Researcher: The target is the bacterial mRNA interferase MqsR.

Target sequence: MEKNKPHCPLQRVKELISEGRFNMTKTATASAAALDFTEEAVMQELLALNRGEFYKSMTTYNNHKVWQDVYRHASAVGMLYVKLTVIEDVLLVSFKELKNDLS

Starting antibody Fv: VH: QVQLQESGPGLVKPSQTLSLSCTVSGGSVSISSNAWSWIRQYPGKGLEWIGYIIAGRGTIYNPSLKSRITISQHTSENQFSLKLNSVTVADTAVYYCARVQFTDDLQVILDIWGQGTMVTVSS VL: QSVLTQPPSASGSPGQSVTISCTGTSSDVSEDGLVSWYQHHPGKAPKLIISENSIRPSGVPDRFSGSKSGNTASLTVSGLQAEDEAEYYCSSTIGELYVVFGGGTKLTVL

In silico complex, binder last:
Amino acid sequence: MEKNKPHCPLQRVKELISEGRFNMTKTATASAAALDFTEEAVMQELLALNRGEFYKSMTTYNNHKVWQDVYRHASAVGMLYVKLTVIEDVLLVSFKELKNDLS
Amino acid sequence: QVQLQESGPGLVKPSQTLSLSCTVSGGSVSISSNAWSWIRQYPGKGLEWIGYIIAGRGTIYNPSLKSRITISQHTSENQFSLKLNSVTVADTAVYYCARVQFTDDLQVILDIWGQGTMVTVSS
Amino acid sequence: QSVLTQPPSASGSPGQSVTISCTGTSSDVSEDGLVSWYQHHPGKAPKLIISENSIRPSGVPDRFSGSKSGNTASLTVSGLQAEDEAEYYCSSTIGELYVVFGGGTKLTVL
């Protein structure tokens, strides 16, 4: 399922990150490292997100109760596809180069 | 290589608080890509997930136990803990700690487990 | 009344194949659901043997395989060996990232 509104307000996302309430999936960690981002650098990019970069919110294919907010983020290394969910803390699910977004 | 070991009292009286610790070795409890779970197995029955703590303070608890559970991370001891309040005989079980990995499809995988510790609730 | 239903027992002779089923009994584990499997020898640490229907972690023998069709996941143990005698639990992630287990299957090697 998809919707055009953030499931978690960006201000709340940033509050959680600033409190150190942040985690990454294994894939997000590997992708960030391939782009030469440390965890701290990833957190700084998330704190730099703005509302205009919000793209969509979506559920996982296999679970319609968990929403993920997607941002197309302009960074110093180019456009990034950023996907996150908030379950108590922020969980970064994707942090990768923005490519053909037909996927 | 990451290893987990449970510790705590083997016997707890009804109405008291059960307190268990899990010691992490070969890795750090504070690694942000990990979460840390408690699971139990009743005598002669199956496994029941209790909850997990995501690095820092985020906790996800089994709704059936949520009102009685506290899971905490203790970075200086490289441990995480379980407190279960107001125990009864029904809380008699083998308790396991485990490492959580989140997959790309947001599945919770318990990829490393401890050996388990038996807790008996009895007068 | 587990969300995931397994047979309570299964058996086979050395060298044979045994399949253990795990069926979702509610909408929480549908055709699109992902199921993982754990092996547990009593007195020892449980071990992840299959993740997300069919992925075998490093170090798990290839005689263990998993699949899913519709609401039913299957764990197949081929070339049965005595050490395969254990309890087997399916698991899935539901709701707000809650973990559920099946009731477990006691595999006996005859």

The structures here are modelled, so every effect on binding is a prediction rather than a measurement.

Numbering each chain sequentially, does the first trial, heavy F102Y, do anything to binding at all?

Modeller: Yes, it is predicted to weaken it. Heavy F102, in CDR-H3, rests against L91 on a target strand. Tyrosine keeps the ring and adds a hydroxyl, but this variant can't be placed reliably, so the contacts offer no explanation.

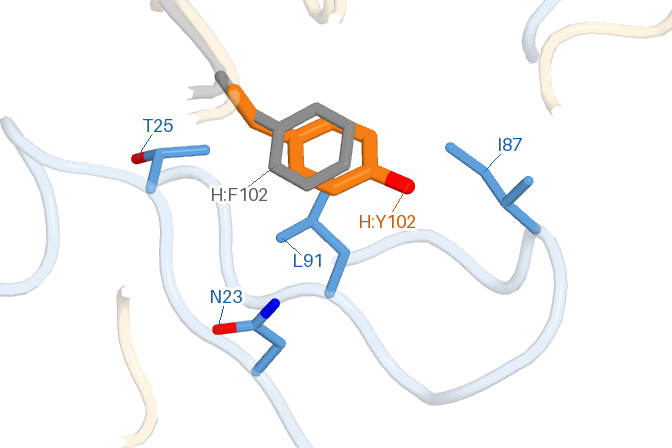
Heavy F102Y near target N23, T25, I87 and L91, with the old side chain gray, the new one orange and target residues blue. The close-ups each come from a single predicted structure, whose polar contacts are dashed; the description keeps to bonds found in a majority of the models.

Researcher: Does heavy I60L sacrifice binding strength?

Modeller: Yes, predicted strength drops. In CDR-H2, the isoleucine lies against target loop residues I87 and E88, while the leucine variant's position is uncertain. Both are hydrophobic, so where the side chain branches may matter.

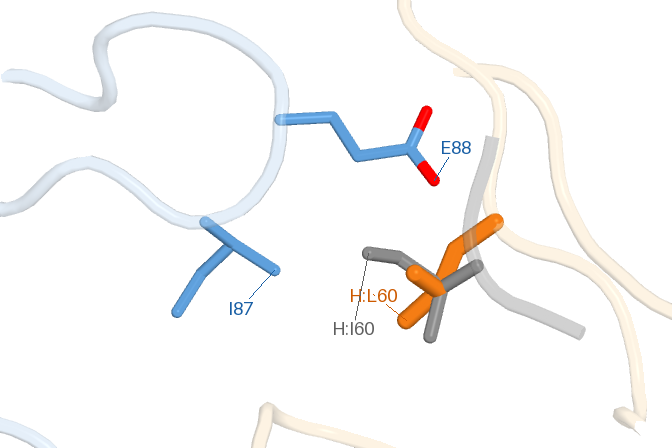
Heavy I60L beside target I87 and E88.

Researcher: Does heavy F102K disrupt association with the target?

Modeller: Yes, modelled association suffers, and no dependable pose emerges. A flexible, charged lysine is probably a poor substitute for a ring against the target's nonpolar L91.

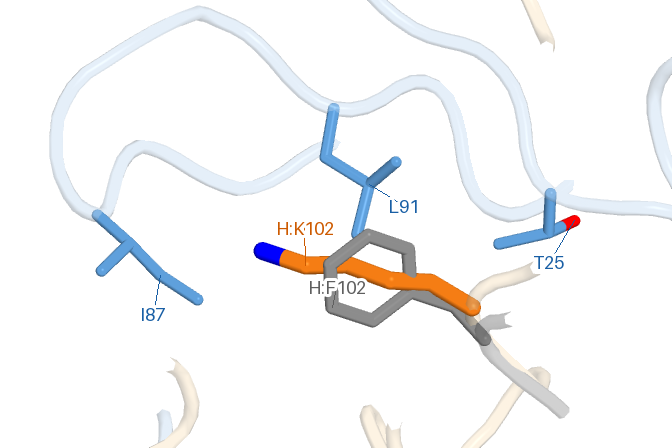
Heavy F102K with target T25, I87 and L91.

Researcher: Does heavy L106D affect binding at all?

Modeller: Yes, it is expected to weaken it. This CDR-H3 leucine nestles among target T60, V66, Q68, T85 and V93. The aspartate variant has no trustworthy placement, plausibly because burying a charge on that uncharged patch is costly.

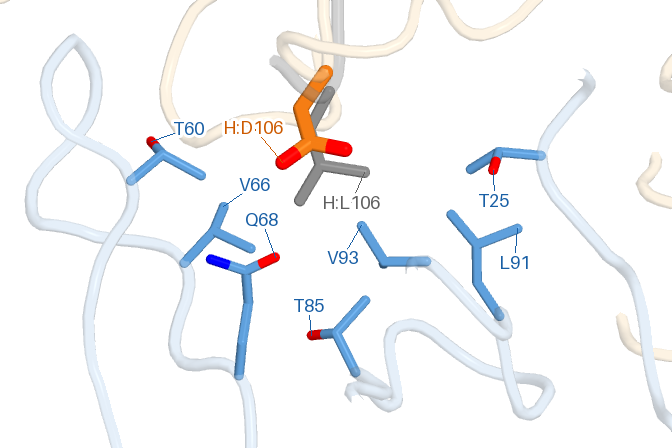
Heavy L106D, laid onto the parent's pose, amid target T60, V66, Q68, T85 and V93.

Researcher: Does light L34T cost binding strength?

Modeller: Yes, the prediction is weaker. The CDR-L1 leucine leans on target loop residue N62. Threonine is shorter and may not reach, though the modelled complex is too uncertain to show that.

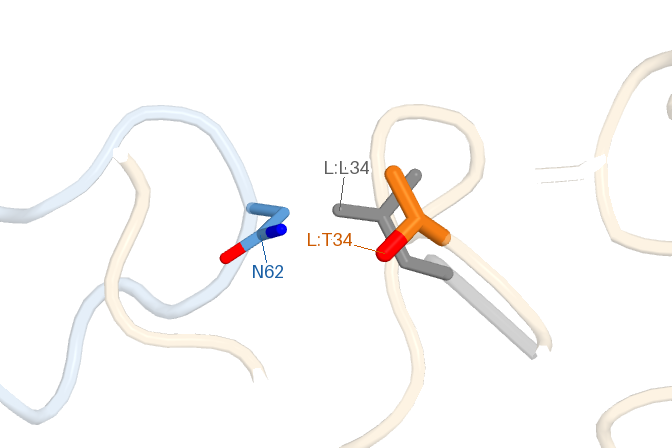
Light L34T next to target N62.

Researcher: Does heavy S32R disrupt the association?

Modeller: No, it is predicted to promote it, and this becomes the parent. The CDR-H1 serine makes a backbone hydrogen bond with target N23 and also bonds to E39. Arginine instead hydrogen-bonds to the backbone of target G20 and F22, lies against F22 and E39, and pairs backbone to backbone with M24. Its reach and multiple donors seem to suit exposed backbone beside an acidic residue. Heavy D105 also gains a backbone hydrogen bond with target N62.

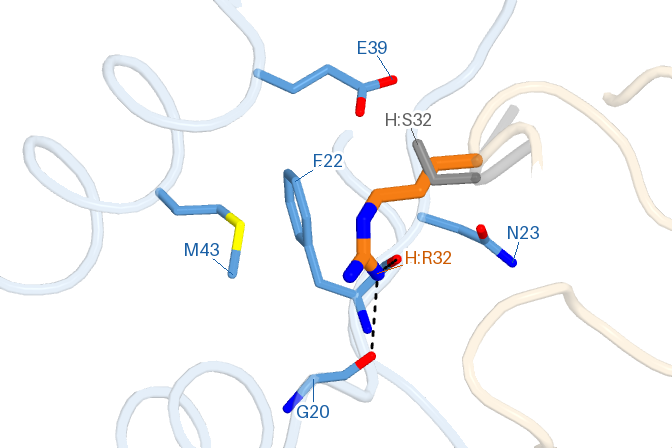
Heavy S32R among target G20, F22, N23, E39 and M43.

Researcher: Does heavy S33L, next door, change binding?

Modeller: Yes, computed binding weakens. The serine grazes target M24 and T29, whereas leucine grazes N23 and E39. Meanwhile heavy R32 loses its packing and hydrogen bond with target F22, along with its pairing with M24. The extra bulk may unseat the arginine.

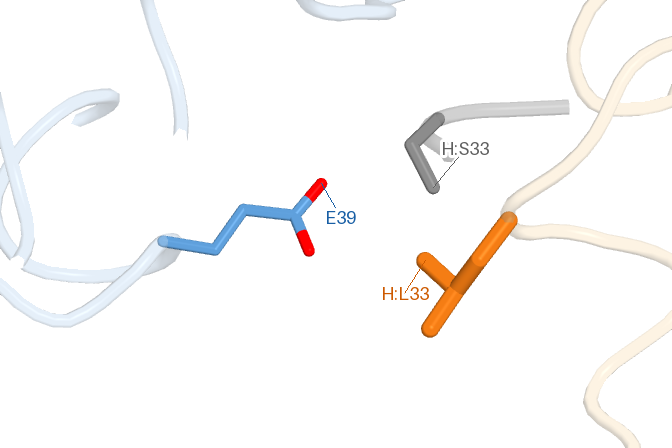
Heavy S33L near target E39, with the old binder laid onto the new pose.

Researcher: Does light Y98E give up any strength?

Modeller: No, predicted strength is about the same, and the parent stays. Neither residue at this CDR-L3 position keeps in contact with the target, which probably explains the tolerance.

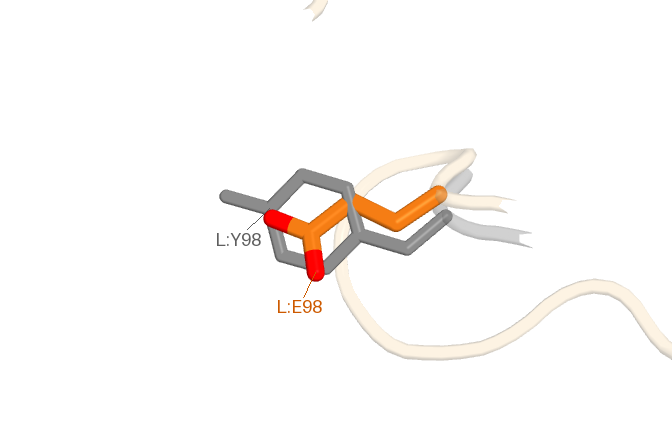
Light Y98E, with no target residue close enough to draw.

Researcher: Does light E96A interfere with association?

Modeller: Yes, modelled association is badly disrupted. This CDR-L3 glutamate only brushes target V66, yet with alanine the binder can't be positioned with confidence. So faint a contact doesn't explain so large a loss.

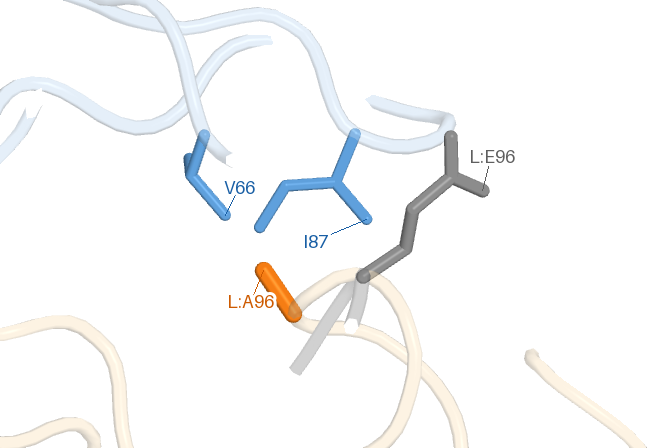
Light E96A near target V66 and I87.

Researcher: Do heavy G56S and light D32N together do anything to binding?

Modeller: Yes, they are predicted to strengthen it, and both enter the parent. In CDR-H2, the glycine merely skims target G20, R21, F22 and D89. Serine packs against R21 and hydrogen-bonds to N23 and D89, as a small hydroxyl can between polar neighbours. In CDR-L1, light residue 32 loses its charge but rests on target Y61 either way. The new contacts are the serine's, but neither mutation appears alone, so the credit can't be assigned.

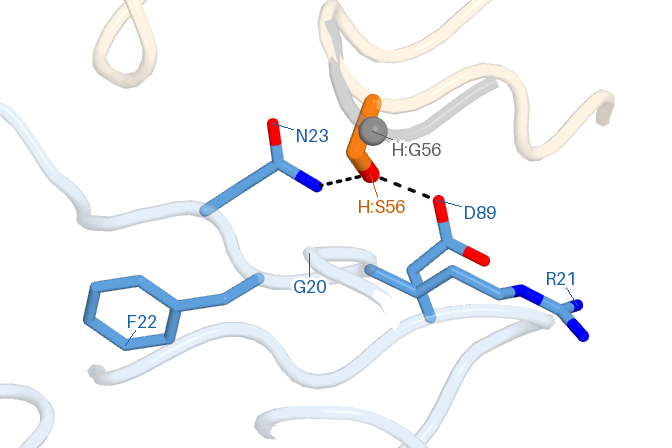
Heavy G56S with target R21, F22, N23 and D89.

Researcher: Does light E96P sacrifice strength?

Modeller: No, expected strength is roughly preserved, and the parent keeps glutamate. Proline brushes target V66, as glutamate does, and also I87, while heavy I60 picks up packing against target E88. The charge therefore looks dispensable here. Proline may supply bulk or loop shape that alanine lacks, although those trials have different parents.

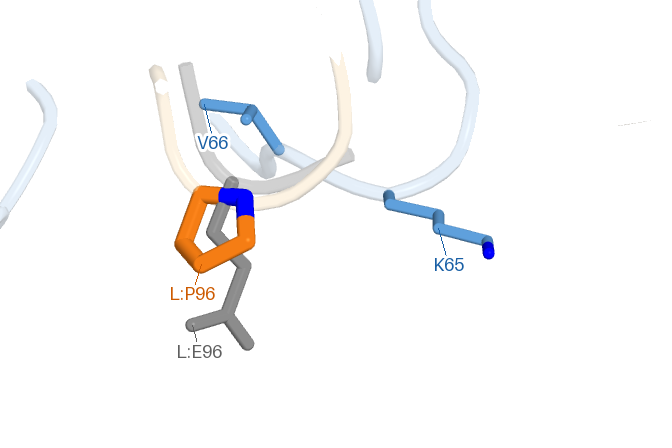
Light E96P beside target K65 and V66.

Researcher: Does heavy G58Y disturb the association?

Modeller: Yes, severely, in the prediction. The CDR-H2 glycine forms a backbone hydrogen bond with target D89. Tyrosine trades that for packing against I87 and E88, and heavy R32 loses its backbone pairing with target M24. I infer that glycine permits a close approach that a large ring prevents.

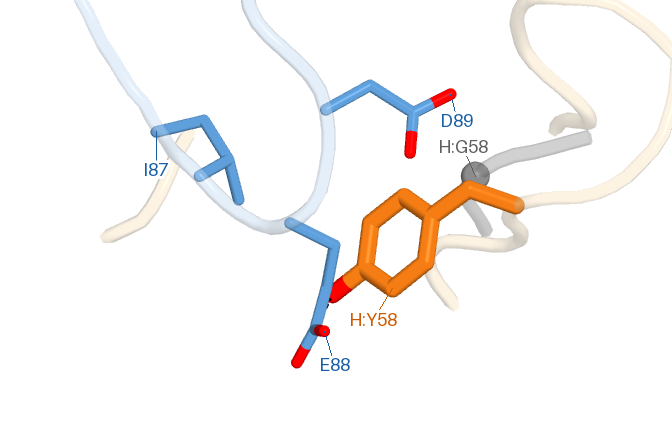
Heavy G58Y against target I87, E88 and D89.

Researcher: Do heavy L106I and light G95S make any difference to binding?

Modeller: Yes, predicted binding is much weaker. Isoleucine keeps the leucine's current contacts with target T60, Q68 and V93 and adds T85, while heavy D105 gains packing on target Y61. In CDR-L3, however, the glycine's backbone hydrogen bond with target N63 gives way to a serine that only skims N63 and K65. That lost bond is a plausible cause, but the trial can't separate the mutations.

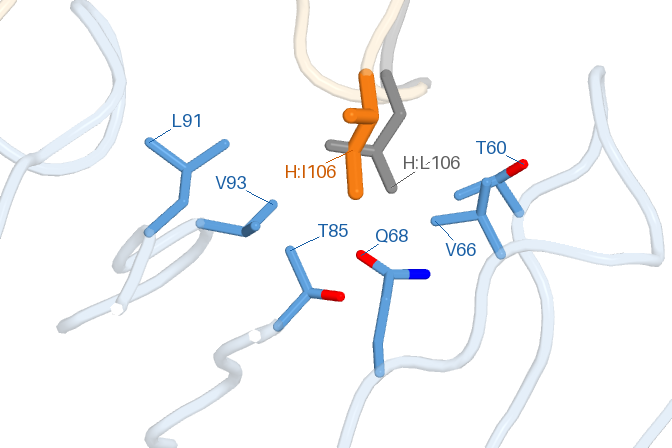
Heavy L106I among target T60, Q68, T85 and V93.

Researcher: Does light L97V come at a cost in strength?

Modeller: Yes, a large predicted cost. This CDR-L3 leucine covers target V66 and I87, both hydrophobic. Valine may be too short to span them, though the variant's pose is too doubtful to tell.

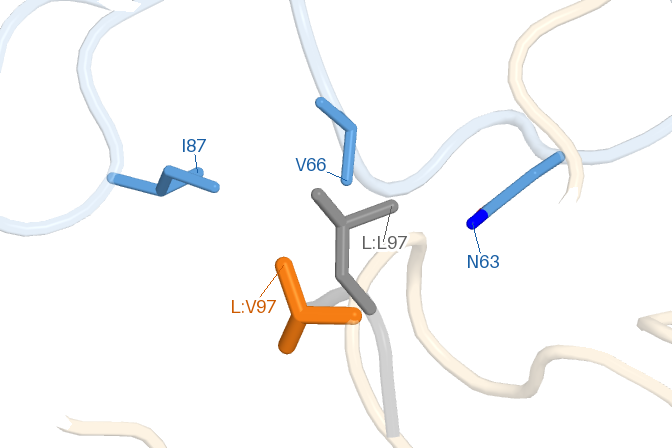
Light L97V, laid onto the parent's pose, near target N63, V66 and I87.

Researcher: Does heavy F102Y disrupt association on the current parent?

Modeller: No, predicted association improves greatly, and the mutation is carried forward. Tyrosine rests on target L91 just as phenylalanine does. Light E96 now packs against target I87, while heavy R32 loses its bond to the target's G20 backbone. Those shifts don't account for the size of the gain. The same mutation fares worse on the starting design, so its effect may depend on the mutations adopted since.

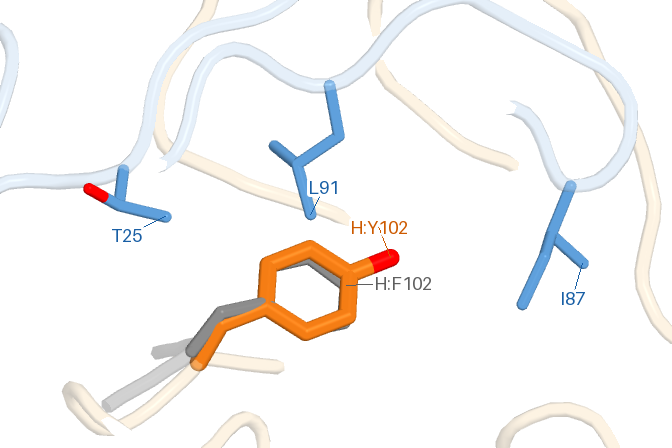
Heavy F102Y with target T25, I87 and L91.

Researcher: Do heavy I31V and heavy D105N do anything to binding?

Modeller: Yes, computed binding falls sharply, and the complex has no reliable arrangement. Heavy I31, in CDR-H1, has no lasting target contact. Heavy D105, in CDR-H3, packs against target T60 and Y61 and hydrogen-bonds to the backbone of Y61 and N62 and to the N62 side chain. That makes the aspartate the likelier source, though the pair can't establish it.

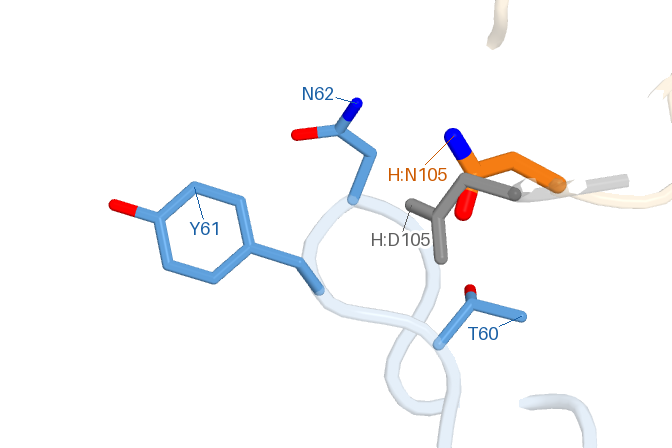
Heavy D105N beside target T60, Y61 and N62.

Researcher: Does heavy D105N alone sacrifice strength?

Modeller: Yes, predicted strength plunges and the pose is again uncertain, so this mutation suffices without heavy I31V. Aspartate accepts hydrogen bonds through both side-chain oxygens. Asparagine swaps one for a donor and removes the charge, which probably spoils the match to that target loop.

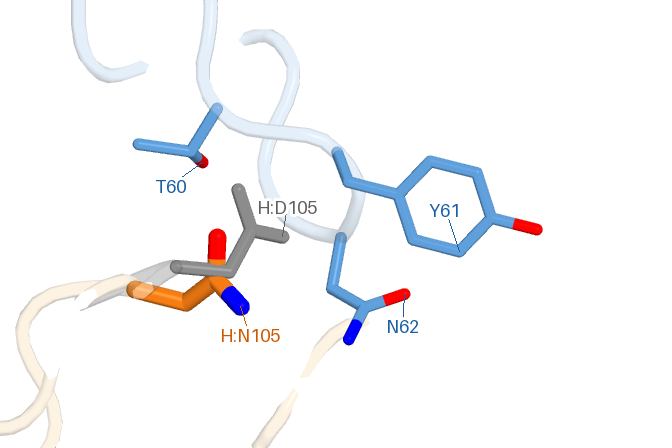
Heavy D105N alone, with target T60, Y61 and N62.

Researcher: Which design comes out best overall?

Modeller: The one carrying heavy S32R, G56S and F102Y with light D32N. It is predicted to bind far better than the start, and its modelled interface is confident.

Final sequence: VH: QVQLQESGPGLVKPSQTLSLSCTVSGGSVSIRSNAWSWIRQYPGKGLEWIGYIIASRGTIYNPSLKSRITISQHTSENQFSLKLNSVTVADTAVYYCARVQYTDDLQVILDIWGQGTMVTVSS VL: QSVLTQPPSASGSPGQSVTISCTGTSSDVSENGLVSWYQHHPGKAPKLIISENSIRPSGVPDRFSGSKSGNTASLTVSGLQAEDEAEYYCSSTIGELYVVFGGGTKLTVL

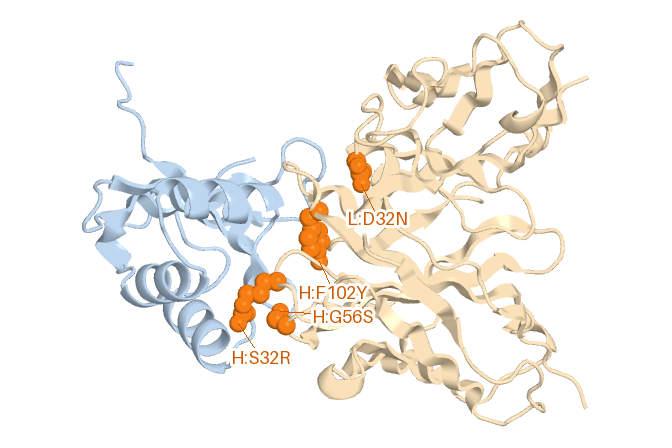
The whole final complex, with the target pale blue, the binder pale orange and side chains that differ from the start as orange spheres.

Researcher: What does this target want from a binder?

Modeller: Around the target's R21 to M24 stretch, the predictions favor hydrogen-bonding side chains. Heavy R32 reaches the backbone there and, in the final model, forms a salt bridge with target E39. Heavy S56, adopted alongside light N32, links target N23 and D89. At the target's T60 to N62 loop, they favor aspartate at heavy 105 and leucine at light 34.

The nonpolar surfaces call for well-fitted hydrophobic groups: heavy L106 on target T60 and V93, light L97 on target V66 and I87, and a ring at heavy 102 on target L91, with tyrosine preferred only in the later background. The predictions also favor keeping isoleucine at heavy 60 and the glycines at heavy 58 and, less certainly, light 95, which make backbone hydrogen bonds with target D89 and N63.

They argue against charge at heavy 102 or 106, bulk at heavy 33 or 58, and alanine at light 96. Even mild-looking swaps, such as light L97V or heavy D105N, carry large predicted losses.